Mutating a minibinder against phenol hydroxylase

The target was a phenol hydroxylase from an unclassified Paraburkholderia, possibly just one domain of the protein. The binder was a 78-residue miniprotein.

Target sequence: MDIIAVRNPAWADAEHTGIRCEVHFERFDYFLPFIAMPDDPHEHGRGIYEACLAGDFGDIADFVPGDGE

Starting binder: MDEEIKEIIEEIKEIAKKLGIKKGDIGRVIITKDDVYILTPDNEMHEIPKEDLKELKEKHEKIHKKYPKGIAQPLYNI

Modelled complex:
Amino acid sequence: MDIIAVRNPAWADAEHTGIRCEVHFERFDYFLPFIAMPDDPHEHGRGIYEACLAGDFGDIADFVPGDGE
Amino acid sequence: MDEEIKEIIEEIKEIAKKLGIKKGDIGRVIITKDDVYILTPDNEMHEIPKEDLKELKEKHEKIHKKYPKGIAQPLYNI
Repeated sequence: MDIIAVRNPAWADAEHTGIRCEVHFERFDYFLPFIAMPDDPHEHGRGIYEACLAGDFGDIADFVPGDGE
Repeated sequence: MDEEIKEIIEEIKEIAKKLGIKKGDIGRVIITKDDVYILTPDNEMHEIPKEDLKELKEKHEKIHKKYPKGIAQPLYNI
């Protein structure tokens, strides 16, 4: 799966175990909410996690309870 | 993982079994406004048939309300 862009990284929980972001996959015409984990089953998921930590997409925002609203 | 996502994932796993996708081969579920896809670790995307999506309608709507732009949820085979 080809990934065109990643944006808006934020911690997915208060313990910082995963990173929520928005990912633009080549197959879709829009950004999808995405959860990247350090032990993600996909290489692109693990790669997105590491890139977010490295700051490639800006600072990682604080966890917001009830994310999605 | 959100409780709403947990509920729909159990039904998606049953649909995947009907499609011949082994439980351990589900790496990610991609839930959009109109569709649900299963992404296997070999980067193959399997669209869930519309007939099966109909059975998920209420749960799909709850997820769409919470995630208006959709979500690509990773699954761990544990």

The site on the target ran from Phe25 through a loop carrying Arg27, Phe28 and Tyr30, along a hydrophobic strand from Leu32 to Ile35, and through another loop holding Asp40, Pro41 and His42. It also included both ends of the target chain.

All structures and binding effects here were computed, not measured. A script chose the mutations, and each step applied them to the binder that was the running best.

Step 1 made Lys69Asn in a binder loop. The starting design could not be placed reliably on the target, so the lysine had no assignable contacts. The mutation was worth a look, because it improved predicted binding, and it became the running best. Asn69 rested against target Tyr30, where a short, neutral side chain may have fitted more easily than a long, charged one.

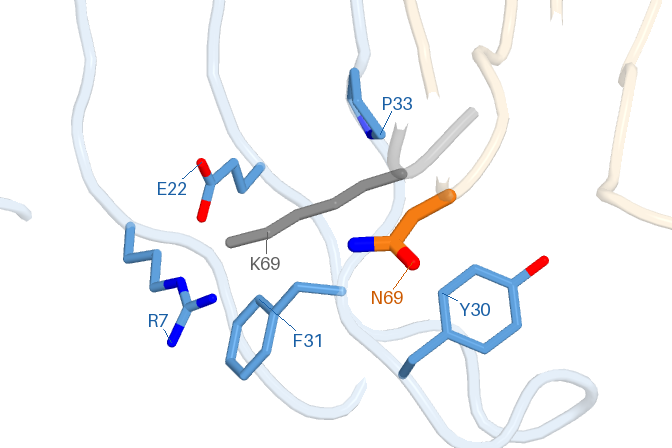
Lys69Asn, with the old side chain in gray, the new one in orange, and target residues including Tyr30, Phe31 and Pro33 in blue. Only one of the repeated predictions is pictured each time, with dashes for its possible hydrogen bonds; the text follows the consensus of the predictions, so the two can differ.

Step 2 made Arg28Leu in the binder's first strand. The arginine had touched target Phe34, hydrogen-bonded to the Ile35 backbone and formed a salt bridge with Asp40. The predicted effect on binding was favorable, and the mutation was kept. Leu28 retained only the Phe34 contact, but other binder residues shifted: Ala72 moved from target Phe34 to Phe25, Pro74 moved from target Ile35 to Phe34, and Tyr76 hydrogen-bonded to the target's Ile35 backbone. Better nonpolar packing around Phe34 apparently outweighed the arginine's polar bonds.

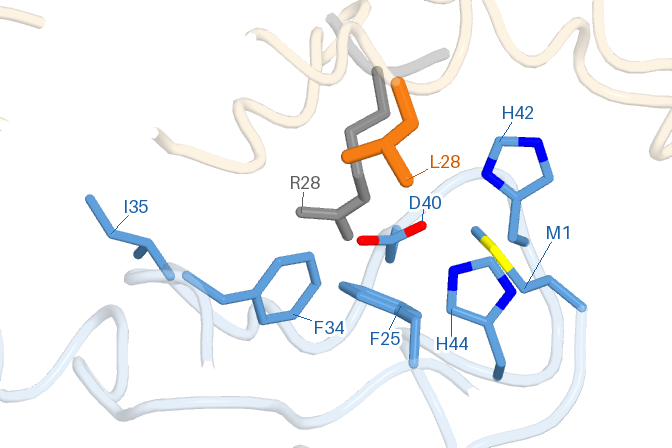
Arg28Leu beside target Phe34, Ile35 and Asp40.

Step 3 tried Asp2Ser, at a binder loop position with no lasting target contact. It left predicted affinity about as it was, and the running best stood. The serine found no steady partner either.

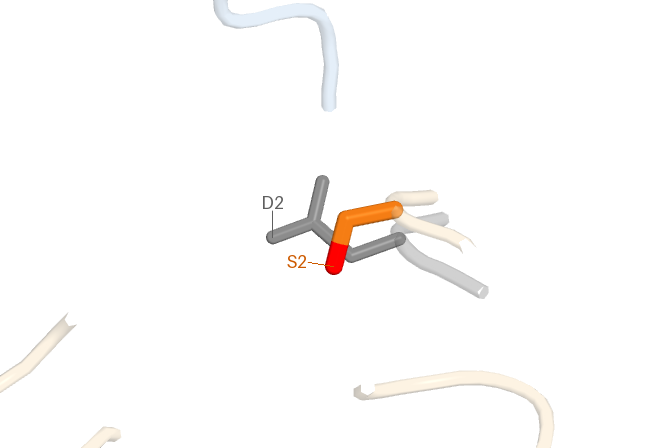
Asp2Ser, with no target residue near enough to draw.

Step 4 paired Gly27Leu and Thr40His, in the binder's first and second strands. The glycine had grazed target Pro41 and His42, and the threonine had made a backbone hydrogen bond to His42. The pair deserved a look, because it severely impaired predicted binding, and it was dropped. No reliable complex emerged. Extra bulk may have crowded the target loop, though neither mutation was tested alone.

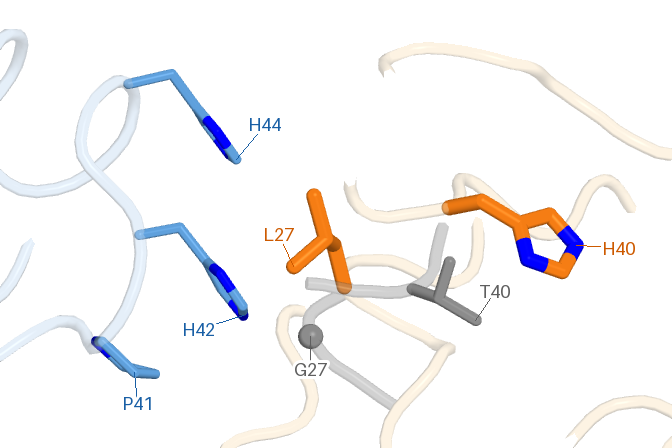
Gly27Leu and Thr40His near target Pro41, His42 and His44.

Step 5 combined Tyr37Trp, in the second strand, with Asn69His. The old residues had touched target Phe28 and Tyr30, respectively. The computed call on binding was neutral, and neither was adopted. Both contacts survived and the tryptophan also reached target Arg27, suggesting room for these rings but little reward.

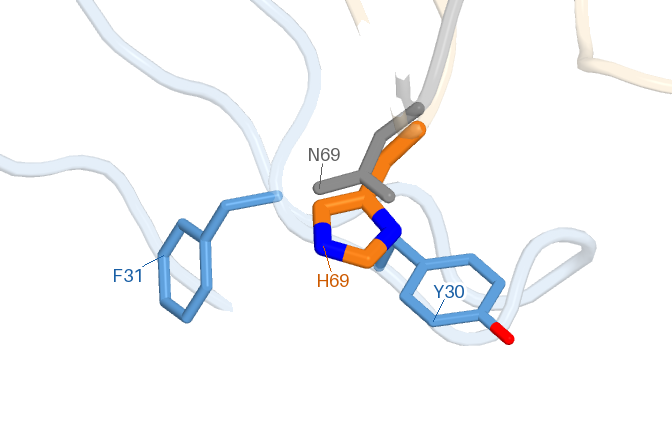
Asn69His beside target Tyr30 and Phe31.

Step 6 changed three binder strands with Leu28Pro, Leu39Ser and Ala72Tyr. Leu28 had touched target Phe34, and Leu39 target Met1 and His42. Ala72 had sat against target Phe25 and Leu32, with a backbone-to-backbone hydrogen bond to Pro33. Predicted affinity fell sharply, and the set was discarded. The binder lost its defined placement, so contacts offered no explanation. Proline often disrupts strands, but any of the three could have contributed.

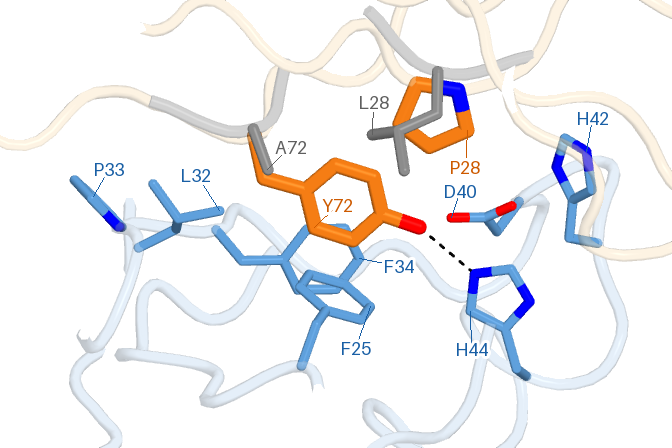
Ala72Tyr and Leu28Pro with target Phe25, Leu32, Pro33 and Phe34.

Step 7 tried Leu28Arg, Thr32Asp and Asn43Asp. In the first strand, Leu28 had met target Phe34 and Thr32 target Phe28, while Asn43, in the third, had brushed target Met1, His42 and His44. The trio was worth examining, because it impaired modelled binding, and it was not kept. Arg28 recovered its polar bonds, Asp32 added a hydrogen bond to target Tyr30, and Asp43 stayed peripheral. Binder Ala72 and Pro74 slid back to their earlier partners, so undoing the packing from step 2 was a plausible cause.

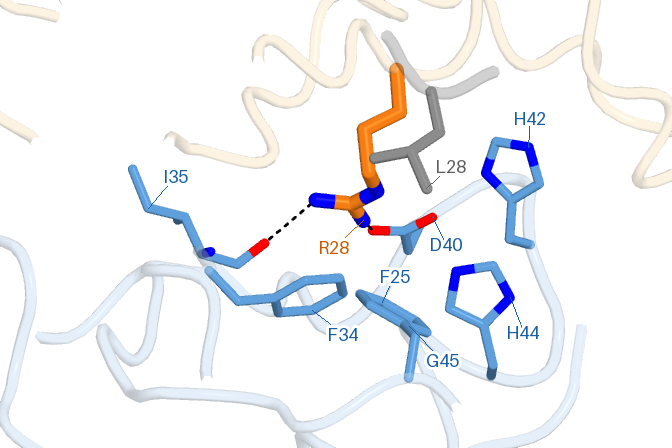
Leu28Arg beside target Phe34, Ile35 and Asp40.

Step 8 combined Asp2Ser, Pro41Lys and Asn43Asp. Binder Asp2 had lacked a steady partner, binder Pro41 had skimmed the target's Pro41 and His42 from a loop, and Asn43 had made only its glancing contacts. The prediction for binding was favorable, and all three entered the running best. Lys41 lay against target Pro41, while Ser2 and Asp43 made little or no contact. The lysine's hydrocarbon stem may have helped, but its effect was not isolated.

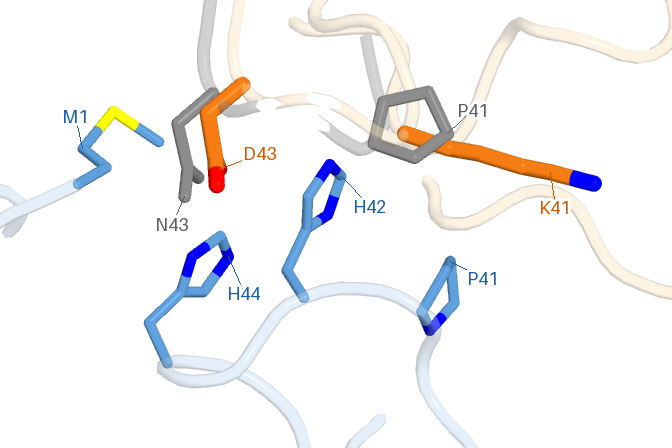
Asn43Asp and Pro41Lys near target Met1, Pro41, His42 and His44.

Step 9 made Ala72Phe in the fourth strand, where the alanine had nestled against target Phe25 and Leu32 and bonded to the Pro33 backbone. It weakened predicted affinity and was set aside. The ring kept those contacts and added target Phe28 and Phe34, but binder Pro74 lost its hold on Phe34. The larger side chain seemed to gain surface at its neighbor's expense.

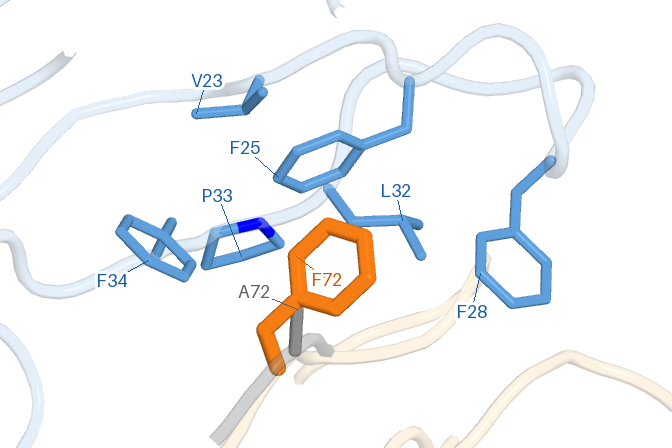
Ala72Phe among target Phe25, Phe28, Leu32 and Phe34.

Step 10 tried Leu39His, Lys41Ser and Asn69Met. Leu39 had touched target Met1 and His42, Lys41 target Pro41, and Asn69 target Tyr30. The set merited attention, because it greatly impaired predicted binding, and it was rejected. His39 kept only target Met1, Ser41 merely grazed target His42, and Met69 stayed on target Tyr30. Binder Asp43 gained a hydrogen bond to the target's Met1 backbone, but binder Thr40 lost its bond to His42, and binder Ile30 and Ile71 came away from target Met1 and Pro33. A loosened grip around His42 probably contributed.

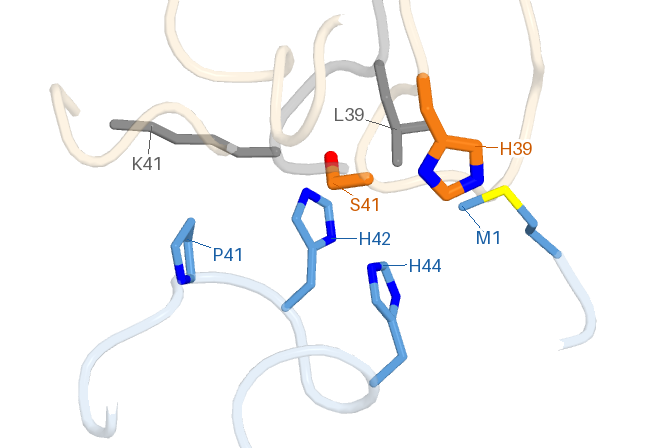
Leu39His and Lys41Ser near target Met1, Pro41 and His42.

Step 11 combined Leu39Asn, Met45Asp and Asn69Tyr. Leu39 and Asn69 began with the same partners as before, and Met45, in the third strand, had lain against target Met1 and Arg27. The computed verdict on binding was unfavorable, leaving the running best unchanged. Asn39 touched target Met1 and hydrogen-bonded to His42, Asp45 left Met1 and formed a salt bridge with target Arg27, and Tyr69 met target Tyr30. The new polar bonds may not have repaid the cost of pulling those groups out of water.

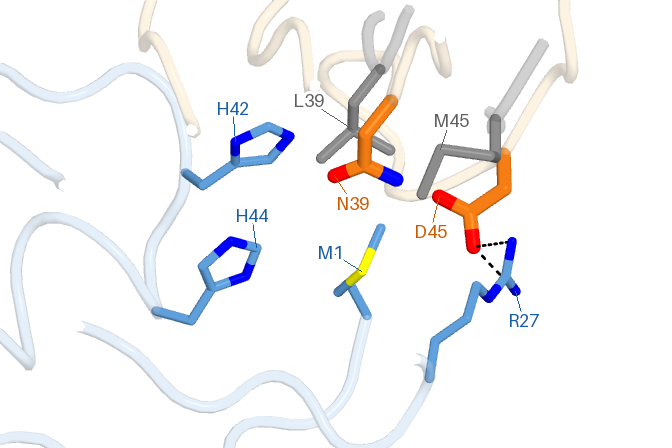
Leu39Asn and Met45Asp with target Met1, Arg27 and His42.

Step 12 made Ile71Val in the fourth strand, where the isoleucine had rested on target Pro33. Predicted affinity stayed about level, and isoleucine remained. Valine made the same contact, so the extra carbon probably mattered little.

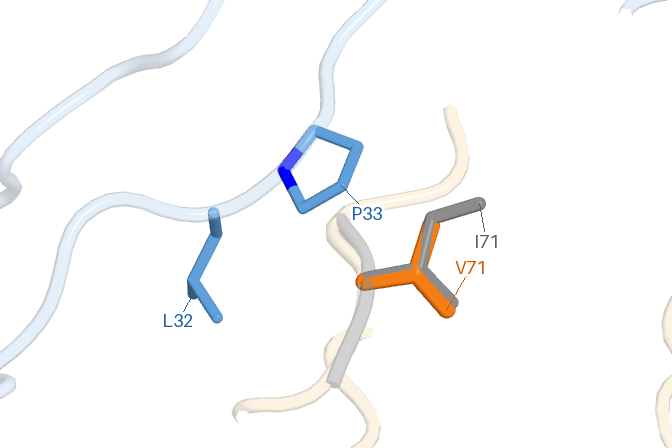
Ile71Val beside target Leu32 and Pro33.

Step 13 tested Leu39Lys alone, replacing the leucine that touched target Met1 and His42. It was worth a look, because it impaired predicted binding, and it was dropped. The lysine met target His42 and His44 but lost Met1. Together with the other polar replacements here, all in losing combinations, this suggested that the position preferred a nonpolar side chain.

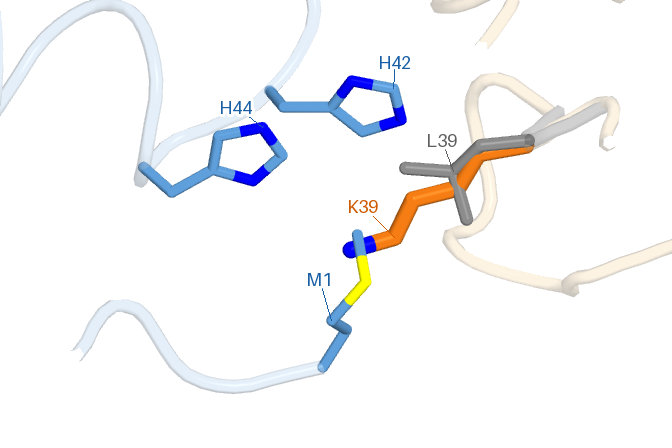
Leu39Lys near target Met1, His42 and His44.

Step 14 tried Thr32Phe, where the threonine by then touched target Phe28 and Tyr30. The modelled effect on binding was neutral, and threonine stayed. The ring added target Leu32, and binder Met45 reached target Phe28. The contacts did not explain why this brought no gain.

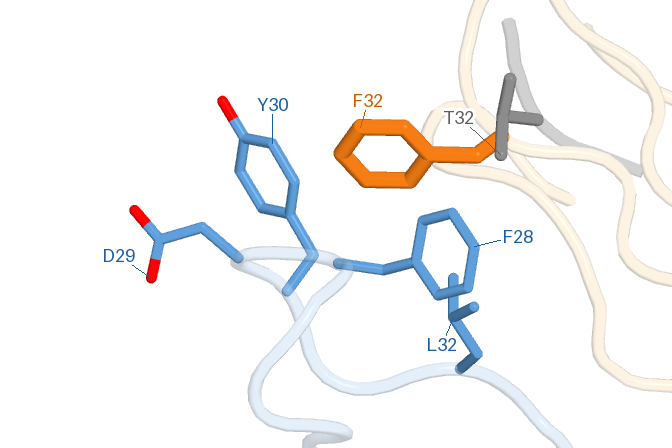
Thr32Phe beside target Phe28, Tyr30 and Leu32.

Step 15 made Leu28Val, shortening the side chain that lay on target Phe34. It weakened predicted affinity drastically and was discarded. Valine touched target His42 instead, and new contacts from binder Lys66 to target Glu69 and binder Tyr76 to target Asp39 did not compensate. Valine was probably too short to reach Phe34, which both leucine and arginine had managed.

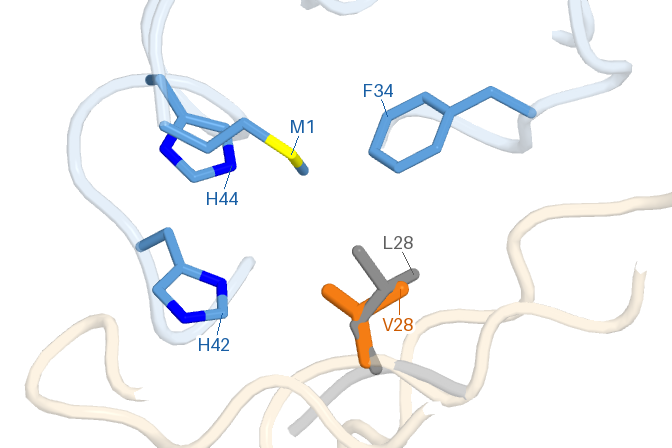
Leu28Val with target Phe34, His42 and His44.

Step 16 paired Asp35Gly, in the binder's second strand, with His64Leu, in its second helix. Neither old residue had held a steady target contact. The predicted call on binding was favorable, and both were kept. The new residues also stayed off the target, but binder Thr32 gained a hydrogen bond to target Tyr30 and a contact with Leu32, and binder Lys33 settled against Tyr30. Binder Ile30 lost target Met1. Glycine may have let the nearby turn adjust, or leucine may have steadied the helix, but the two could not be separated.

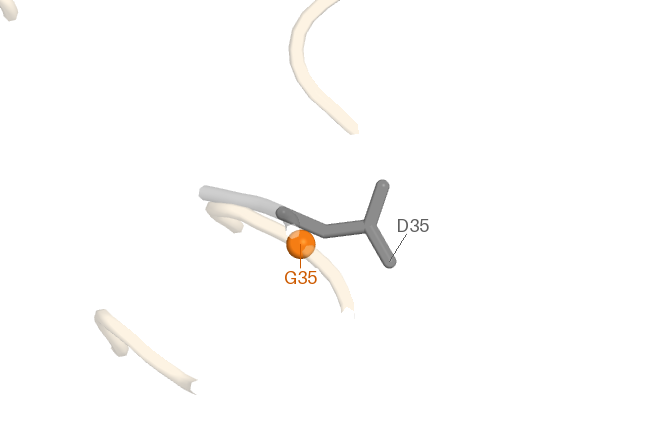
Asp35Gly, with no target residue near enough to draw.

That design was the overall best, with a confidently modelled interface and far better predicted binding than the start. It carried Asp2Ser, Arg28Leu, Asp35Gly, Pro41Lys, Asn43Asp, His64Leu and Lys69Asn.

Final binder: MSEEIKEIIEEIKEIAKKLGIKKGDIGLVIITKDGVYILTKDDEMHEIPKEDLKELKEKHEKILKKYPNGIAQPLYNI

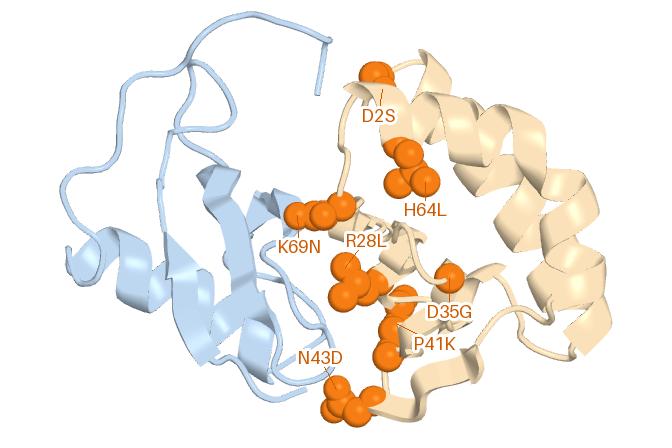
The final complex, with the target in pale blue, the binder in pale orange and side chains that differ from the start as orange spheres.

For this target, the predictions favored well-sized nonpolar side chains along the hydrophobic strand. That meant binder Leu28 and Pro74 on target Phe34, isoleucine or valine at binder position 71 on target Pro33, and a small alanine at 72, whose backbone paired with that strand. At target Pro41 and His42, they favored a binder with leucine at 39, an intact backbone hydrogen bond from Thr40 and, less certainly, lysine at 41. The region around target Phe28 and Tyr30 was more forgiving: asparagine beat lysine at binder position 69, and new rings at 32, 37 and 69 could be tolerated.

The predictions argued against shortening or charging binder position 28, making 39 polar and enlarging 72, and against adding bulk at 27 and 40 together. Designs that traded nonpolar packing for extra salt bridges or hydrogen bonds repeatedly came out behind.